# Mutations in a minibinder against a Strongyloidea phosphoribosyltransferase domain-containing protein

Our target is a phosphoribosyltransferase domain-containing protein from Strongyloidea.

Target sequence: MRGNCGVSLCRSGEAMEFALRQCCRSIRICKMLIGDEQRVLYARLIPDMSHRRVLLLYPVVSTGTTVLKAISALMDSRVEEENIYLTTLFITPQSVKSICSKFPRVTVITSDVTTGVPYSFAMKYFGTD

Starting binder: MSVKELKAMLGGKVIVAEDHKIQNSGGKKPSGFEKKIAKNLAKIREKILAEVAKESDPNDRKSFEKAFERALEKYSSAIADVFRAAANQ

The predicted pose of the binder on its target:
Amino acid sequence: MRGNCGVSLCRSGEAMEFALRQCCRSIRICKMLIGDEQRVLYARLIPDMSHRRVLLLYPVVSTGTTVLKAISALMDSRVEEENIYLTTLFITPQSVKSICSKFPRVTVITSDVTTGVPYSFAMKYFGTD
Amino acid sequence: MSVKELKAMLGGKVIVAEDHKIQNSGGKKPSGFEKKIAKNLAKIREKILAEVAKESDPNDRKSFEKAFERALEKYSSAIADVFRAAANQ
Repeated sequence: MRGNCGVSLCRSGEAMEFALRQCCRSIRICKMLIGDEQRVLYARLIPDMSHRRVLLLYPVVSTGTTVLKAISALMDSRVEEENIYLTTLFITPQSVKSICSKFPRVTVITSDVTTGVPYSFAMKYFGTD
Repeated sequence: MSVKELKAMLGGKVIVAEDHKIQNSGGKKPSGFEKKIAKNLAKIREKILAEVAKESDPNDRKSFEKAFERALEKYSSAIADVFRAAANQ
């Protein structure tokens, strides 16, 4: 049986980068680090990735630019677009639009589509303006 | 943005697990694999928002952002476990 694999997506200098590496060192989670200029600085992928559903793990998607580059890099490694699942906790509407426009076969799974993620949550849950 | 506005914008597939409901932008029903991921993401979202509500000043954007980042770090292992469990389906 072909399993799924996760790709942990990090950006240089992000506060979450170390914590995500600690959590994603376990089974079947690959790593990808993308720099500020959308350069793939590091990727540890598995040899049979092209035959798997790929869960691209990025908890908060603000602009989508890092995700767009990561999807391109996965497809350069022969992952089928239809097998890519972007999984997030929070994603902005503009990021959803950008990702789905460029990669219409990618599935986006999220718990929240919201503008300006950190600030929008404060206004939504702690009071109104 | 509302799910309605999202549906109007999209050519792709978007699955949103908000308020214990799973909604998508397309006509195709979410698979069991997709539903499991979405439900677990919603559980973690609830934990993160509860933590942020407890640890931040609602009148201070910087306080909220710090609490939000701390909550993400605190639950990073749970985030990985969600994806690990889904990967084993």

Every structure and outcome here is a computational prediction, and none has been measured.

Round 1. We mutate the starting binder, our reference for now, with R45M, which is predicted to be strongly deleterious. In the binder's second helix, R45 lies against target F90, S111 and D112 and forms a salt bridge with D112. With methionine, the binder can no longer be placed reliably. The lost charge pairing is the likely cause.

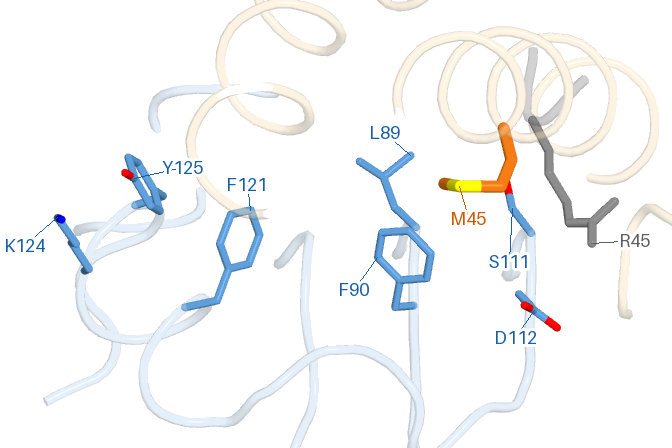
R45M near target F90, S111 and D112, with the old side chain in gray, the new one in orange and target residues in blue. Each close-up shows one of several predicted models, with close polar atoms joined by dashes; the description keeps to bonds found in a majority of the models.

Round 2. S76F, in the third helix, is predicted to destabilize the complex severely. The small serine only grazes target M16 and A19, and with phenylalanine no dependable binding arrangement emerges. Perhaps there is too little room for a ring.

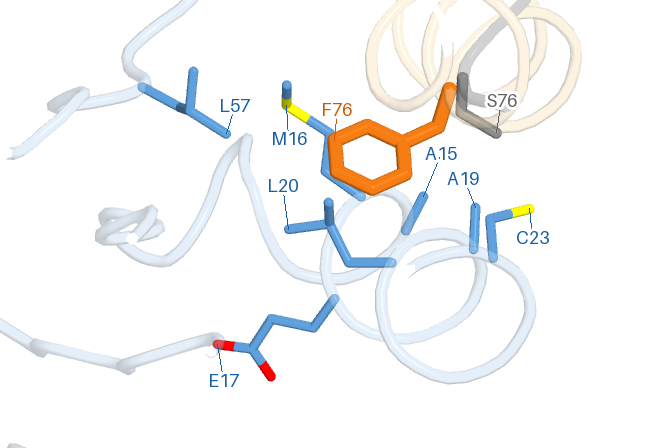
S76F with target A15, M16, A19 and L20.

Round 3. The combination M1Y+L49G+A87G is predicted to be deleterious. Tyrosine makes less contact with target P93 than methionine does, position 49 loses its packing against target F90, and position 87 remains marginal. Two glycines may also loosen the helices, but we cannot separate these effects.

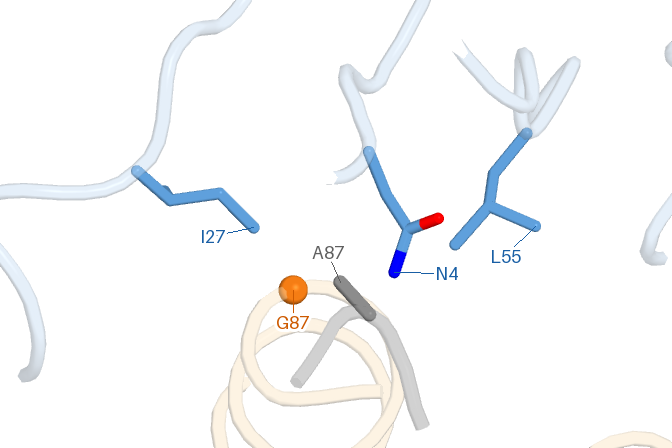
A87G near target N4, I27 and L55.

Round 4. K13R+F64Q+E73R is predicted to be beneficial and becomes the reference. On the binder's strand, R13 keeps the backbone hydrogen bond to target V108 and adds a hydrogen bond to target T107. In the third helix, R73 settles against target A15, while Q64 gives up phenylalanine's contacts with target P118, F121 and F126. The gain belongs to the set, and no single mutation can claim it.

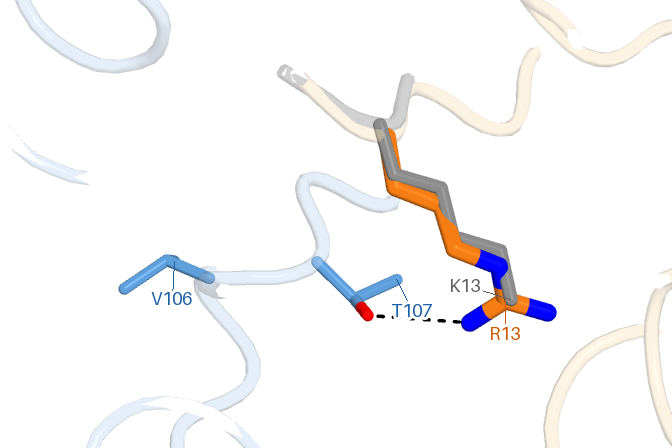
K13R beside target V106 and T107.

Round 5. For G12D, the predicted effect is deleterious. This glycine, in the loop before the binder's strand, brushes target C100 and P104, whereas aspartate makes no lasting contact. Binder I15 also loses its packing against target T107. The loop may need a backbone shape that glycine adopts more easily.

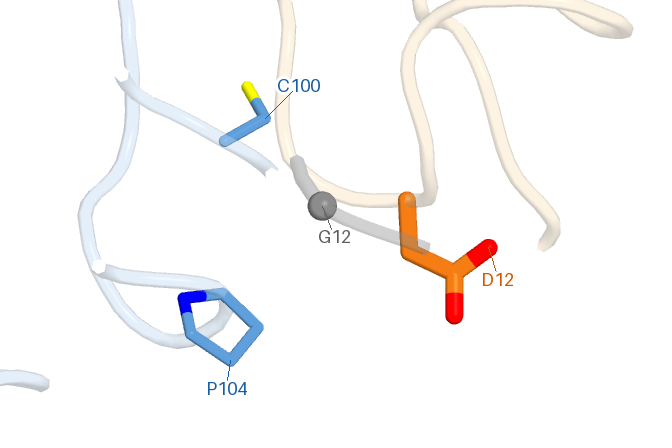
G12D with target C100 and P104.

Round 6. I15V is predicted to destabilize the complex. The strand's backbone hydrogen bonds to target V108 and T110 survive, but valine, one carbon smaller, no longer rests against target T107. Side-chain reach seems to matter in addition to backbone pairing.

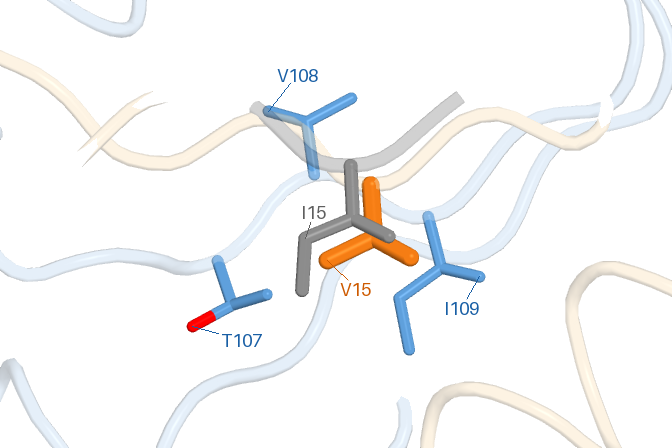
I15V alongside target T107, V108 and I109.

Round 7. We try I37R+I48A+E65R, which is predicted to be deleterious. The binder docks differently. R37 exchanges packing against target I109 for a salt bridge to target D112 and a hydrogen bond to the backbone of target S111, while A48 loses target F90. R65 leaves target P118 and F121 to pair with target E14, close to the like charge of target R11. The new salt bridges apparently do not repay the lost hydrophobic packing.

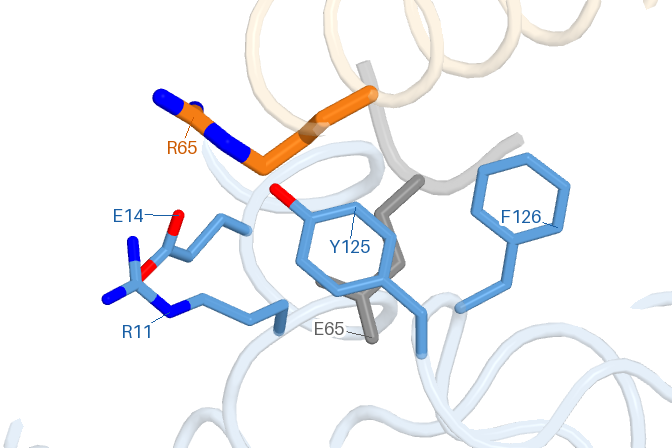
E65R with target R11, E14, Y125 and F126, the old binder superimposed on the new pose.

Round 8. Together, L10F+R13Q+S76T are predicted to destabilize the complex. Loop position 10 loses target K97 and C100, Q13 loses the hydrogen bonds to target T107 and V108, and T76 gives up serine's contact with target M16. The start of the binder's strand may be peeling away, although any of the three could contribute.

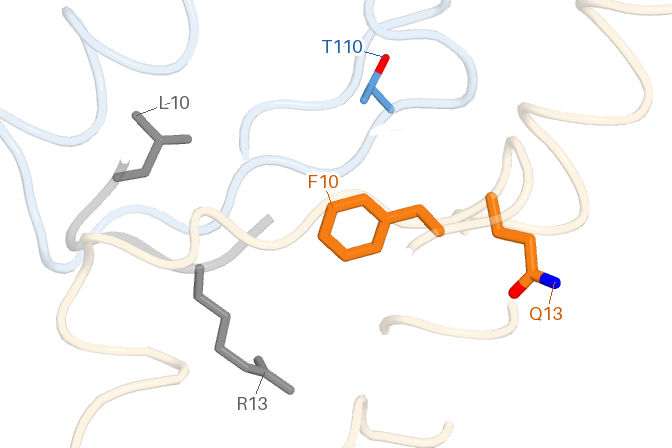
R13Q and L10F with target T110, the old binder overlaid on the new pose.

Round 9. F33Y is predicted to be neutral, so the reference stays. In the second helix, either ring lies against target R53 and L55. Tyrosine gains a hydrogen bond to target N4 but loses the packing against target Y85, plausibly an even trade.

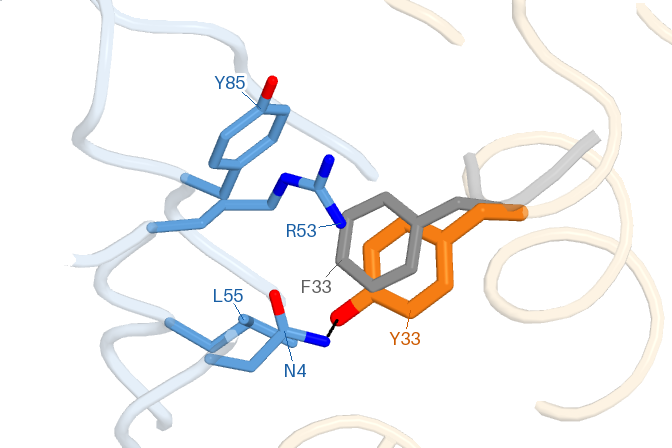
F33Y among target N4, R53, L55 and Y85.

Round 10. The prediction for Q89H is neutral, and it is not kept. At the binder's C terminus, glutamine skims target G3 and N4, and histidine skims target R53. Such a peripheral side chain probably contributes little either way.

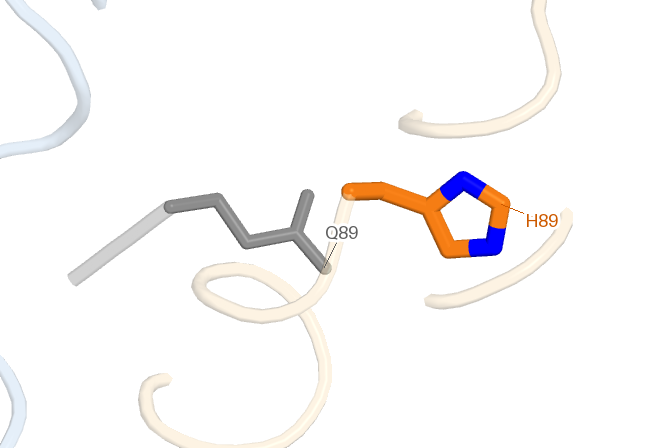
Q89H with the old binder superimposed on the new pose and no target residue near enough to draw.

Round 11. R73S is predicted to be deleterious. Serine loses the contact with target A15, and binder I48 and E65 lose target F90 and P118, respectively. The A15 contact also disappears in round 10 without a penalty, so it is unlikely to be the whole explanation. Serine's weaker preference for helices may play a part.

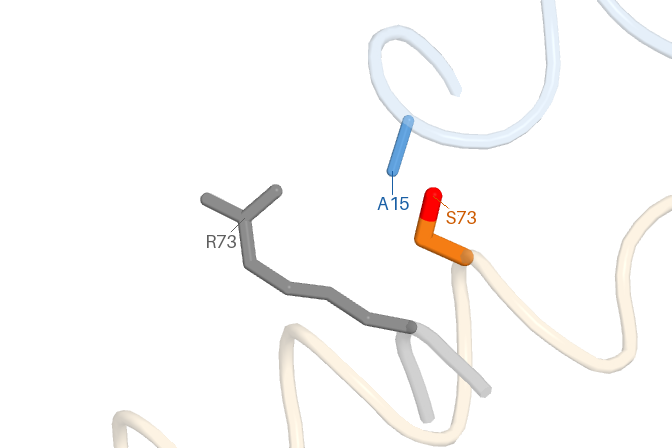
R73S beside target A15.

Round 12. With E69Q+R84M+A87G, all in the third helix, the complex is predicted to be destabilized. Position 69 moves from target F121 and F126 to target Y125. M84 keeps target C23 but loses target I29, and G87 loses alanine's contact with target C5. Thinner packing at the helix end may be responsible, though no mutation is isolated.

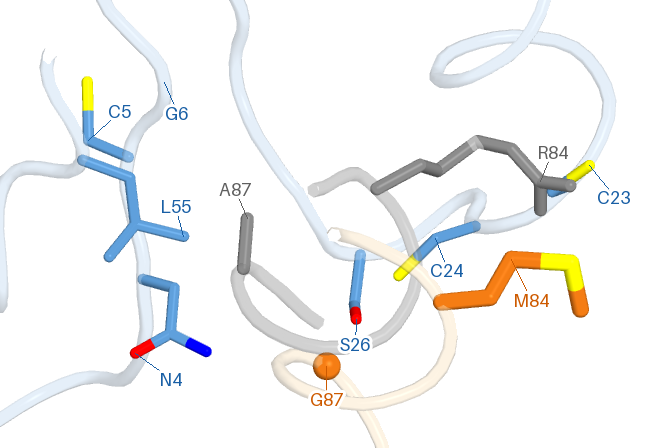
A87G and R84M near target N4, C5, G6 and C23.

Round 13. I15L comes out neutral in the prediction and is set aside. Leucine retains the backbone hydrogen bonds to target V108 and T110 and lies against target T107 and I109. Taken with the valine result, this suggests that size matters more here than where the side chain branches.

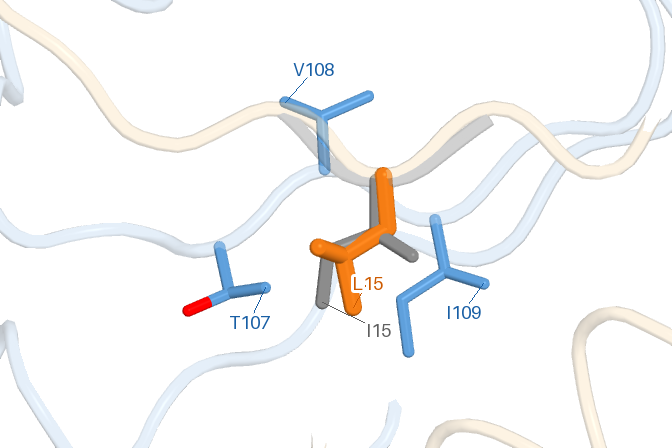
I15L alongside target T107, V108 and I109.

Round 14. A38S+I48V+A87H is predicted to be deleterious. Position 38 hardly reaches target I109 before or after. The shorter V48 loses target F90, and H87 loses target C5 while only grazing target N4. Either loss could matter, and this is the second destabilizing set that shortens binder I48.

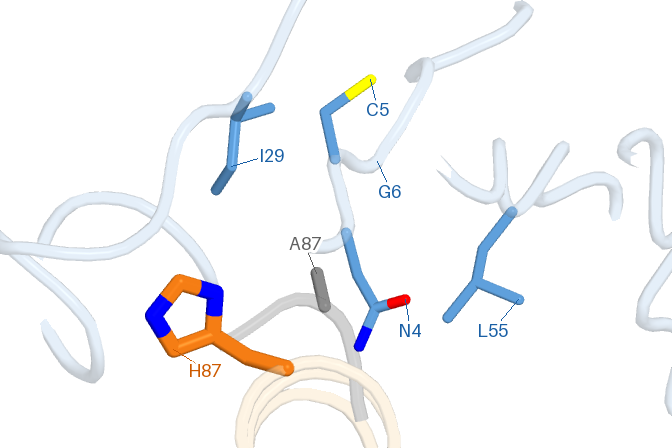
A87H with target N4, C5, G6, I29 and L55.

Round 15. R84H has a neutral predicted effect and is not carried forward. Arginine rests against target C23 and I29, whereas histidine makes only glancing contact with target S26 and I29. Neither the arginine's reach nor its charge appears essential.

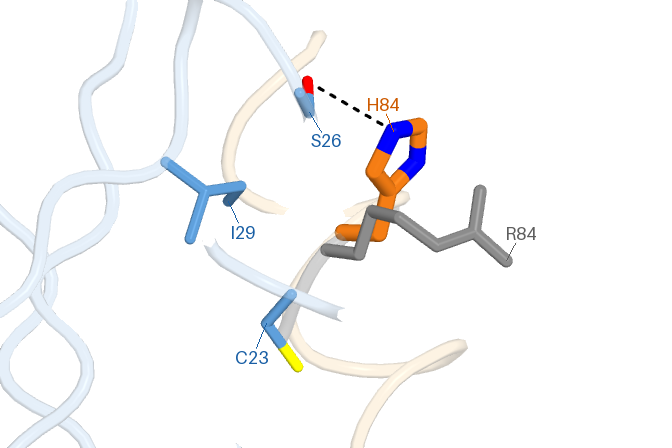
R84H near target C23, S26 and I29.

Round 16. F68P is predicted to destabilize the complex. The phenylalanine nestles among target F90, V117 and P118, while proline meets target S120, F121 and F126 instead. Proline both removes the aromatic ring and lacks the backbone NH that a helix uses for hydrogen bonding, so it may distort the third helix too.

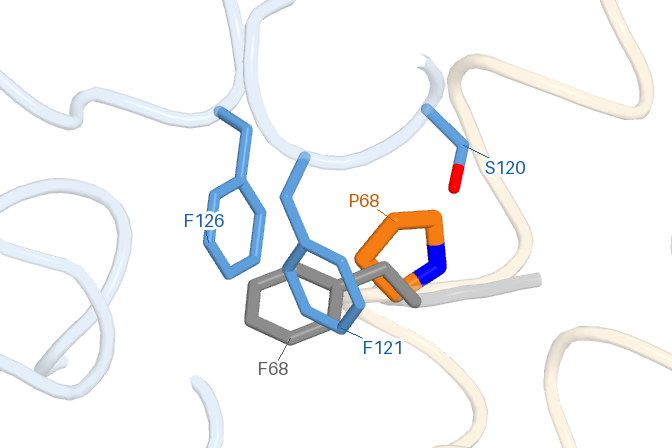
F68P with target S120, F121 and F126, the old binder overlaid on the new pose.

Round 17. A87I is predicted to stabilize the complex and joins the reference. In place of alanine's contact with target C5, isoleucine lies against target G6 and makes a backbone hydrogen bond to target N4. A branched hydrophobic side chain may seat the helix end better. Glycine and histidine make neither contact, though we see them only alongside other mutations.

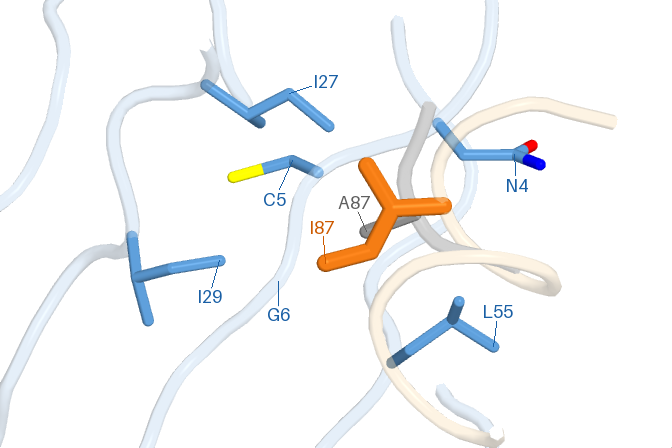
A87I with target N4, C5, G6, I27, I29 and L55.

Round 18. For R61P, the prediction is deleterious. Arginine only brushes target P118, and proline has no persistent contact. Further along the third helix, however, binder E65 and K66 lose target F121, and binder F68 loses target V117. Proline probably acts through the backbone, shifting its neighbors.

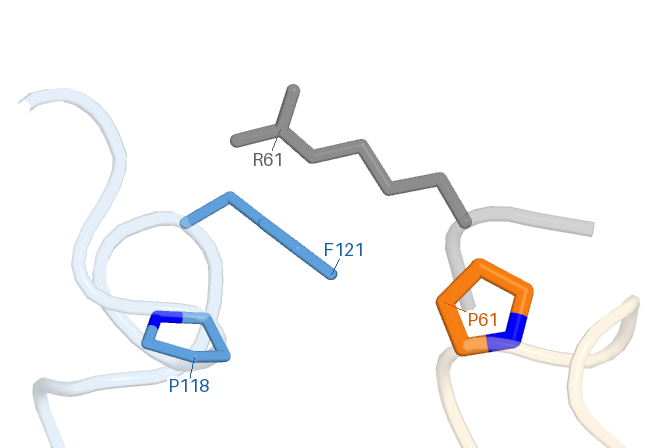
R61P near target P118 and F121.

Round 19. A42G+I44V+R61P is predicted to destabilize the complex. G42 still skims target S111, V44 still rests against target L89, and position 61 trades a faint contact with target P118 for one with target M123. Farther away, binder A86 loses its hydrogen bond to target N4, and binder I87 shifts its packing from target G6 to N4. Since R61P alone is predicted to be deleterious, we cannot judge the other two mutations.

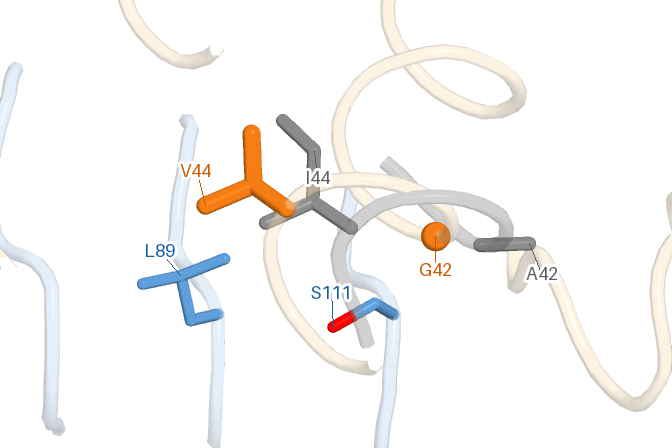
I44V and A42G with target L89 and S111.

The best design carries K13R+F64Q+E73R+A87I, from rounds 4 and 17. It is predicted to be far better than the starting binder, and its interface is modelled with confidence.

Final binder: MSVKELKAMLGGRVIVAEDHKIQNSGGKKPSGFEKKIAKNLAKIREKILAEVAKESDPNDRKSQEKAFERALRKYSSAIADVFRAAINQ

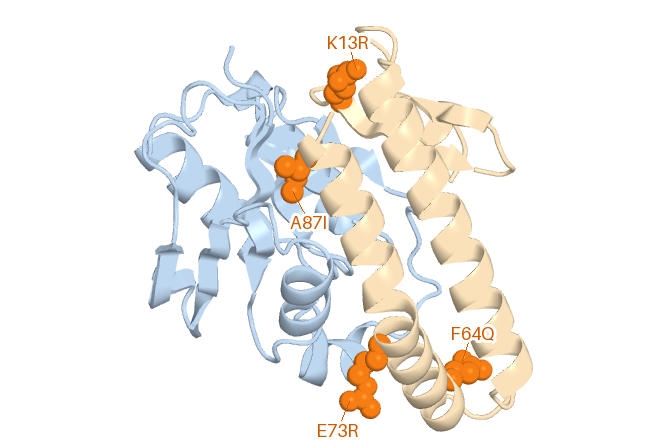
The final complex, with the target in pale blue, the binder in pale orange and side chains that differ from the start as orange spheres.

So what does this target want? The predictions favor a binder strand that pairs its backbone with target V108 and T110. On that strand they favor isoleucine or leucine at 15, with glycine at 12 leading in. Arginine at 13 adds a hydrogen bond to target T107, although its benefit is seen only in combination.

In the binder's second helix, the clearest preference is for arginine at 45, opposite target D112. Around it, the favored design keeps large aliphatic side chains: I37 and L41 against target I109, I44 against target L89, and I48 and L49 against target F90. Binder position 33 accepts phenylalanine or tyrosine.

In the third helix, the predictions favor phenylalanine at 68, arginine over serine at 73, a small residue at 76 and isoleucine at 87. Binder L72, I79, A80 and F83 supply further hydrophobic packing, though none is tested by mutation. Positions 84 and 89 tolerate histidine.

The predictions argue against removing the charge at binder position 45, crowding 76, shrinking 15, or putting proline at 61 or 68. More tentatively, because the evidence comes from combined mutations, they discourage glycines in the helices, trimming the side chains that cover target F90, and trading hydrophobic packing for new salt bridges.